# Mutating a nanobody against a Vibrionaceae thioredoxin-like fold domain-containing protein

The target is a thioredoxin-like fold domain-containing protein from Vibrionaceae, or possibly one domain of it: MNKKISLLCVGLACLGALIGADQYNRYQTRIEAGKPFIPIEGKHYQVISKSEEVNALLTKLGVKEGETFEIMSYTCPACKSMEPMLDFFEAKGVPIQKFQIGMDTLPLAEAEYFVKEKSASNLNAFRKEMFIKMLSSAPAHEKITFAKQIPLEYGLSLDDLAAFDVKATTYKQLTLALADKLQVTHTPTIYVAGQYELIQKNHDSFEQFSKTFEHALNLGKPASVPEAEQK

The starting nanobody, numbered sequentially along its chain, is: EVQLVESGGGLVQPGGSLRLSCAASGRTYSSIGSGWFRQAPGKGRELVASILWSGDSTYYPDSVEGRFTISRDNAKRMVYLQMNSLRAEDTAVYYCAAETRDPDGGNEFYWGQGTQVTVSS

This is the structural model for those sequences.
């Protein structure tokens, strides 16, 4: 009946509705930015089911009960980007074990295991160099050669590296078995307090992700441990 | 999403040969490399061959070097494992694997369902 008036009103109303929807969405975004971020189980993190096999693998890999660990790769840019957040929590006294996977990781695992066992105080410096080198544009064979040469910077020898071959192979096999039993499909994957898998893709920022990390640490604390009561 | 399907496994006598094939299908972001892993009963999964996208660089552990050869045909999206001079200790389920870079800078890993290789006299 009044379709001509309705068509005009629909045109102006549709434009006004689009403008109003945009303003509403901006307002909701401002509201969400001002709210405390509260991580949601099943979205931002999930509780892993640790079988007897997983627990045995963690023990063999030297992961203490309740200790945080990461499955990572030195050829993974997102893993390098994760390092500042992990360094922050390590500096606050949160030990973090790191285990590498990937197609080119066996010689890297040998070198890392050797540094971990013989020069543990240099392990963080070793990992920083490894990220820089492995993420460079160098051909793969040059990266492998370089990985074998990095221990020399810490006074270790190629003969010592070769003598560790069986132990390094076992270490790599245990790491792959752990990742398989945990059904790891991507790196980085972080298991906070040994049981809270963080789901990075469901976070809007590194800030949210860092808060989920801290939240999961608090979930893993024994009830008798005093909370941090800083100002 | 990438799907990997292995074929070519079977029963073979010691000293024999097999060629495994891995067909890749589906969308990939950016290939980093492909590999073959194996898992014997009661043992951990271990890498037996890898080939990296850049420069066709290959890697083999000592246990199979000189006996196994990985190769690829990018046009057919195929990866192969030629296994020669087979030994009883090579008996395992063999898995094809691929590693890709996702758009967010993470690495994604894909596994096939496996193909059985049995080396028995």

All structures and binding effects here are computed, not measured.

Variant 1. We begin with phenylalanine in place of Tyr59, a binder CDR2 residue resting against target Leu106 and Pro107. The thing to know about this mutation is that it leaves predicted binding about the same. Phe59 keeps Pro107 and trades Leu106 for target Lys172, so the hydroxyl seems dispensable. The starting nanobody remains the parent sequence, the best so far, on which we build.

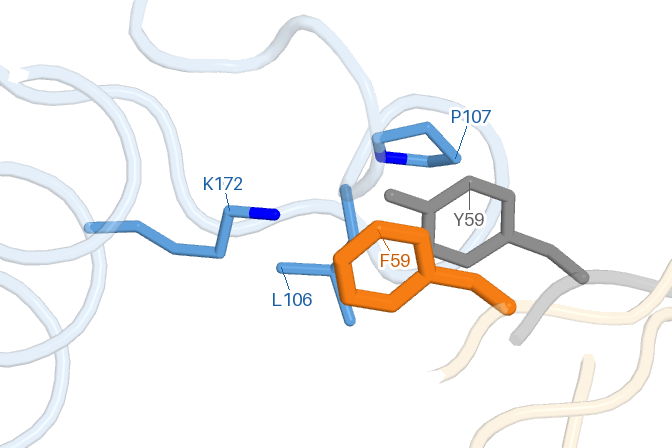
Phenylalanine (orange) in place of binder Tyr59 (gray), with target Leu106, Pro107 and Lys172 in blue. Throughout, dashed lines are the polar contacts of just the one model drawn; the text goes by what most predictions agree on, which may be fewer bonds.

Variant 2. Consider valine in place of Gly35, a CDR1 residue that grazes target Met103. Now, when it comes to this mutation, predicted binding gets worse, and we keep glycine. Binder Val35, Phe109 and Trp111 all gain contact with Met103, but Tyr59 leaves target Leu106 and Pro107. The branched side chain may shift how the nanobody sits.

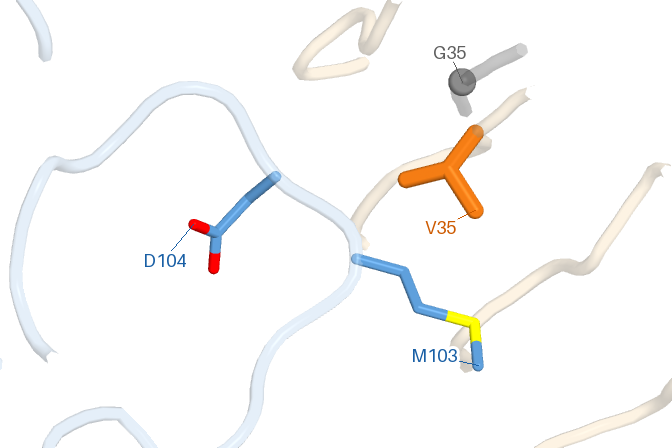
Valine in place of binder Gly35, with target Met103 and Asp104.

Variant 3. We combine histidine in place of Gly33 in CDR1 with asparagine in place of Glu99 in CDR3. Gly33 skims target Met103; Glu99 lies against that methionine and hydrogen-bonds to its backbone, near the like charge of target Asp104. Computed against the parent sequence, the outcome is strongly negative, and both are dropped. His33 touches Asp104, while Asn99 hydrogen-bonds to it instead of the Met103 backbone. Losing that backbone bond may outweigh relieving the repulsion, but either mutation could be responsible.

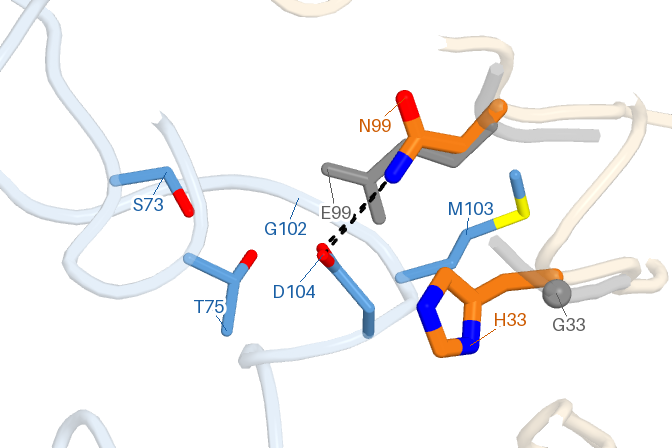
Histidine and asparagine in place of binder Gly33 and Glu99, with target Gly102, Met103 and Asp104.

Variant 4. In CDR2, take valine in place of Leu52, which contacts target Asp104 and Ala140, and leucine in place of Tyr59, which contacts target Leu106 and Pro107. This variant's modelled engagement likely remains steady, so the parent sequence stands. Both new residues keep the old partners, suggesting that smaller hydrophobic side chains suffice here.

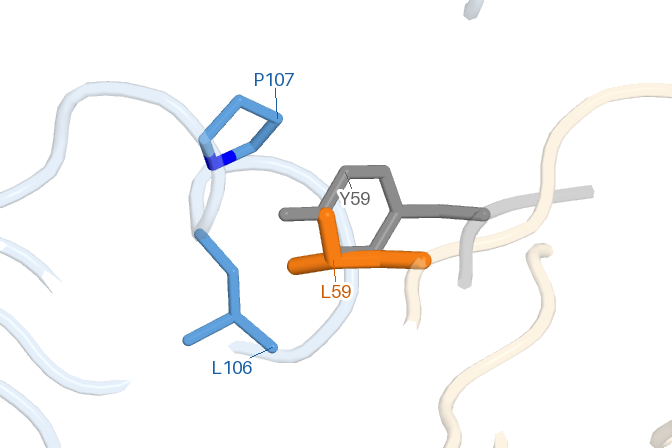
Leucine in place of binder Tyr59, with target Leu106 and Pro107.

Variant 5. CDR3 receives alanine in place of Gly105 and leucine in place of Phe109. Their backbones originally hydrogen-bond to target Ala78 and Thr185, respectively, and the ring covers target Ile101, Gly102, Thr185 and Thr187. If we introduce both, what we expect to see is much looser binding, so neither is kept. Ala105 loses the Ala78 bond; Leu109 keeps its backbone bond but exchanges Gly102 and Thr187 for target His186. The loop may need glycine's conformational freedom, though the two effects are not separated.

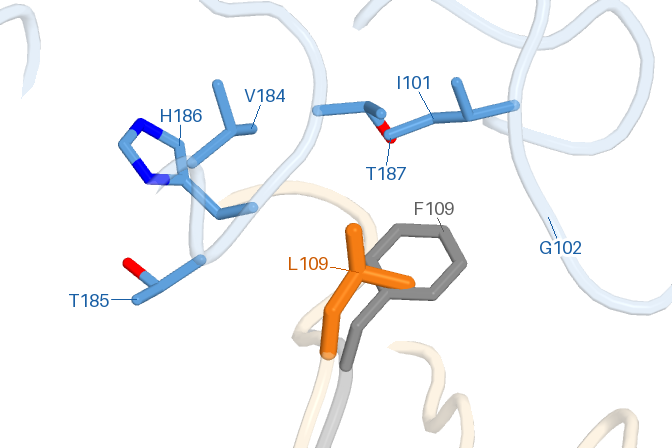
Leucine in place of binder Phe109, with target Ile101, Gly102 and Val184 through Thr187.

Variant 6. Next is arginine in place of Phe109, whose ring lies on that same patch. The thing to know about this mutation is that it leaves the predicted interaction roughly unchanged, and the parent sequence stays. Arg109 retains the backbone bond to target Thr185 and adds one to the backbone of target Ile101, while binder Glu108 hydrogen-bonds to Thr185. Polar contacts may compensate for the lost ring.

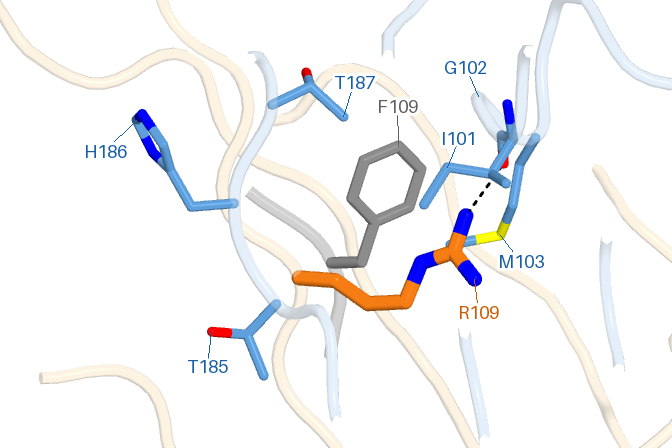
Arginine in place of binder Phe109, with target Ile101 through Met103 and Thr185 through Thr187.

Variant 7. We pair phenylalanine in place of Gly33, beside target Met103, with methionine in place of Arg101, a CDR3 residue that hydrogen-bonds to the target's Thr75 backbone and leans on its Pro77. When it comes to this pair, predicted binding gets far worse, and we discard it. No reliable binding arrangement emerges, so contacts cannot explain the result.

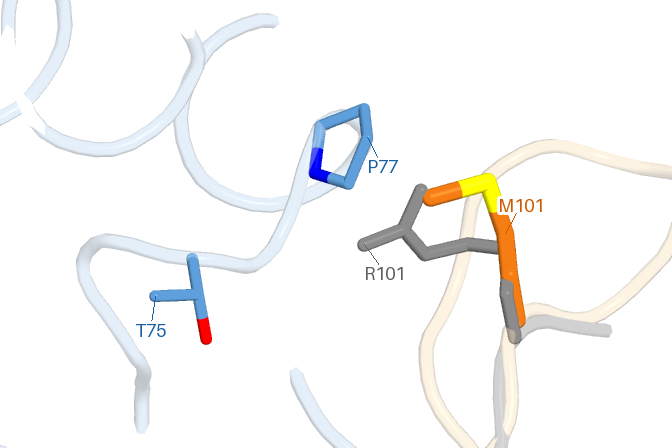
Methionine in place of binder Arg101, with target Thr75 and Pro77.

Variant 8. Phenylalanine in place of Tyr59, which touches target Leu106 and Pro107, returns alongside lysine in place of Arg101, which touches target Thr75 and Pro77. Computed against the parent sequence, the outcome is negative, and neither carries forward. Phe59 holds only Pro107, and Lys101 finds no lasting partner. Since Phe59 alone is neutral, lysine is the likelier cause: positive charge apparently cannot substitute for arginine's reach and flat, hydrogen-bonding guanidinium group.

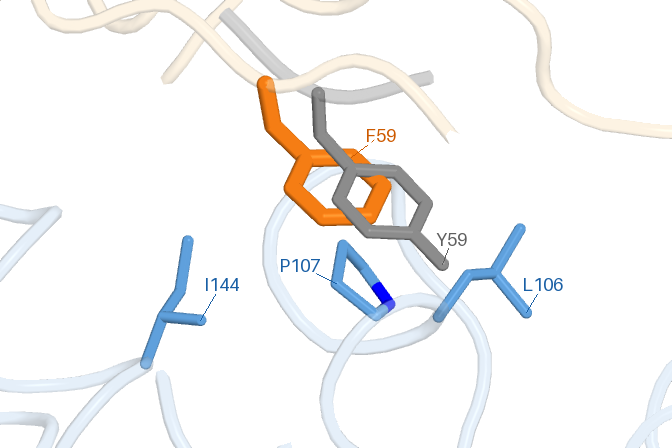
Phenylalanine in place of binder Tyr59, with target Leu106, Pro107 and Ile144.

Variant 9. Take threonine in place of Ser57 in CDR2 and phenylalanine in place of Gly106 in CDR3. The serine brushes target Ala140 and His141, and the glycine brushes target Cys76, Ala78 and Thr187. This variant's modelled engagement likely intensifies, and it becomes the parent sequence. Phe106 settles against target Ala78, His186, Pro188, Gln200 and Lys201, and binder Asp102 and Glu108 form salt bridges with that lysine. Thr57 remains peripheral. Burying the ring is a plausible explanation, although neither mutation is tested alone.

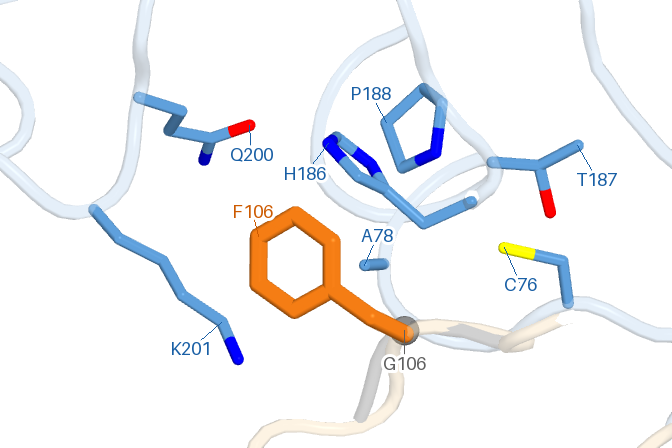
Phenylalanine in place of binder Gly106, with target Ala78, His186, Pro188, Gln200 and Lys201.

Variant 10. CDR1 receives lysine in place of Ser34, which only grazes target Met103. The thing to know here is that predicted binding hardly moves, so serine stays. Lys34 is just as marginal, and its charge seems to find no partner on the target.

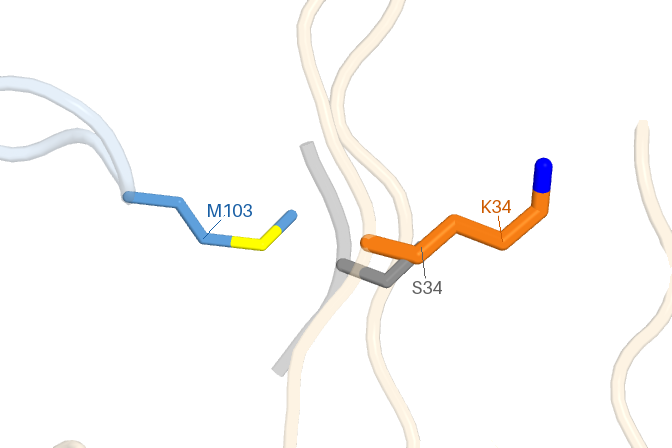
Lysine in place of binder Ser34, with target Met103.

Variant 11. Consider leucine in place of Ile32, a CDR1 residue lying against target Asp104. When it comes to this mutation, predicted binding stays about where it was, and we retain isoleucine. Leu32 largely withdraws from Asp104 while binder Thr57 gains target Ala140, perhaps an even exchange.

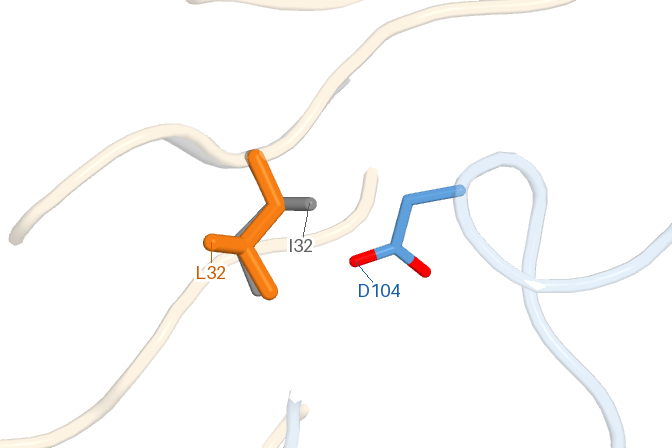
Leucine in place of binder Ile32, with target Asp104.

Variant 12. Next is glutamate in place of Gly33, which scarcely reaches target Met103. Computed against the parent sequence, the outcome is positive, and this variant takes its place. Glu33 lies along Met103 and hydrogen-bonds to both the backbone and side chain of target Thr105. Binder Ser50 and Leu52 also engage Thr105, although some contacts disappear, including binder Glu46's hydrogen bond to target Gln173. Glutamate probably suits the site because its methylenes cover the methionine while its carboxylate accepts hydrogen bonds.

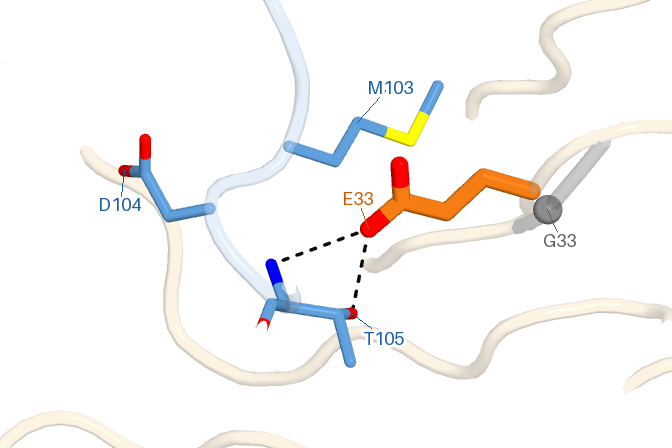
Glutamate in place of binder Gly33, with target Met103, Asp104 and Thr105.

Variant 13. We turn to glutamine in place of the binder's own Asp104, a CDR3 residue brushing target Ala78. If we introduce it, what we expect to see is steady binding, so the parent sequence stands. Gln104 likewise only brushes Ala78, and binder Asn107 loses its bond to the target Thr75 backbone. The negative charge here appears unimportant.

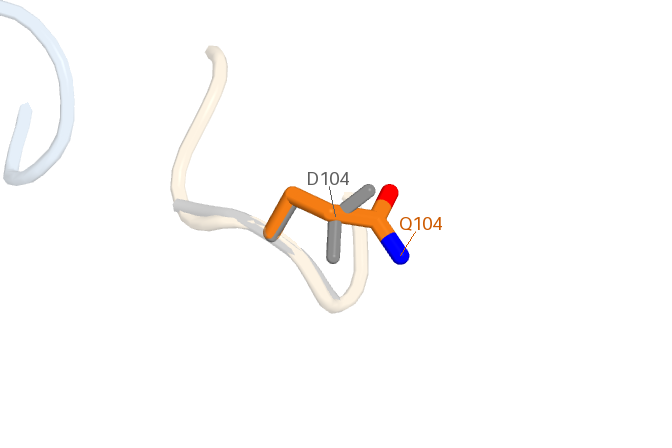
Glutamine in place of binder Asp104, with no target residue close enough to draw.

Variant 14. We combine threonine in place of Ser50 in CDR2 with histidine in place of Phe109. Ser50 touches target Met103 and hydrogen-bonds to its backbone and to target Thr105; Phe109 now covers target Ile101 and Thr185 through Thr187. This variant's modelled engagement likely fades, and we keep neither mutation. Thr50 loses the Met103 backbone bond, His109 loses Thr187, and binder Tyr59 leaves target Asp104. Either the added methyl or the smaller, more polar ring could be responsible.

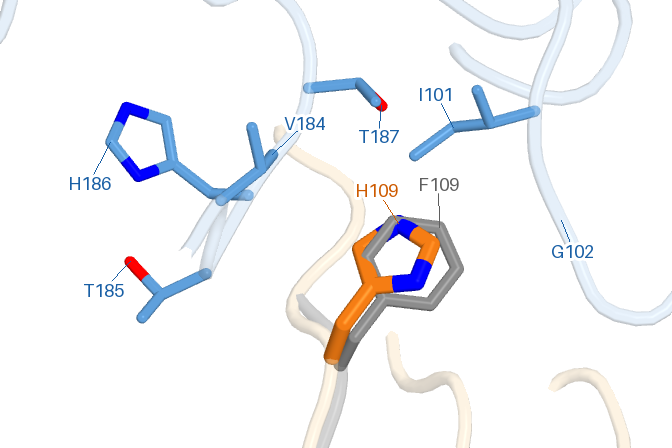
Histidine in place of binder Phe109, with target Ile101, Gly102 and Val184 through Thr187.

Variant 15. Take lysine in place of Gly105, whose backbone hydrogen-bonds to that of target Ala78. The thing to know about this mutation is that it greatly weakens the predicted interaction, so glycine stays. Lys105 keeps the bond and even adds contact with target Pro77, so the contacts do not explain the loss. The alanine-containing variant also fares badly, hinting that this loop needs a backbone shape most accessible to glycine.

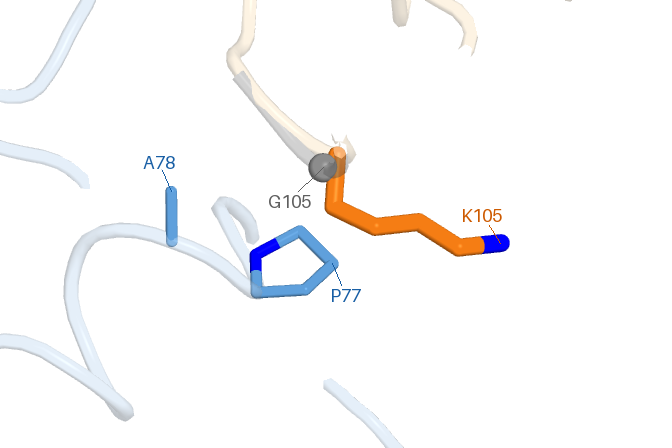
Lysine in place of binder Gly105, with target Pro77 and Ala78.

The best design overall is variant 12, which carries Glu33, Thr57 and Phe106 and is predicted to bind far better than the start: EVQLVESGGGLVQPGGSLRLSCAASGRTYSSIESGWFRQAPGKGRELVASILWSGDTTYYPDSVEGRFTISRDNAKRMVYLQMNSLRAEDTAVYYCAAETRDPDGFNEFYWGQGTQVTVSS

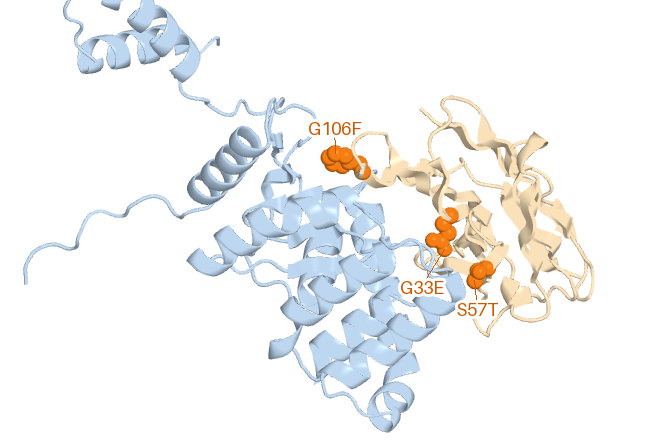
The whole final complex, with the target pale blue, the binder pale orange and side chains that differ from the start as orange spheres.

What does this target want from a binder? The predictions favor a CDR3 anchored through its backbone, with Gly105, Asn107 and Phe109 hydrogen-bonding to target Ala78, Thr187 and Thr185, respectively. They favor arginine at binder position 101, reaching target Thr75 and Pro77. They also favor an aromatic ring at 106, tested only together with Thr57, with acidic residues at 102 and 108 meeting target Lys201.

Around target Met103 and Thr105, the predictions favor nonpolar cover combined with hydrogen bonds. Binder Phe37, Leu47 and Ala97 surround the methionine, while Glu33 and Ser50 bond to the threonine. Binder positions 32, 34, 52, 59 and 104 tolerate the substitutions tried, and 109 accepts arginine as well as phenylalanine.

The predictions argue against replacing binder Gly105, giving up Arg101 or putting valine at 35. Histidine or phenylalanine at 33, threonine at 50, asparagine at 99, and leucine or histidine at 109 also deserve caution, though each appears only within an unfavorable pair of mutations.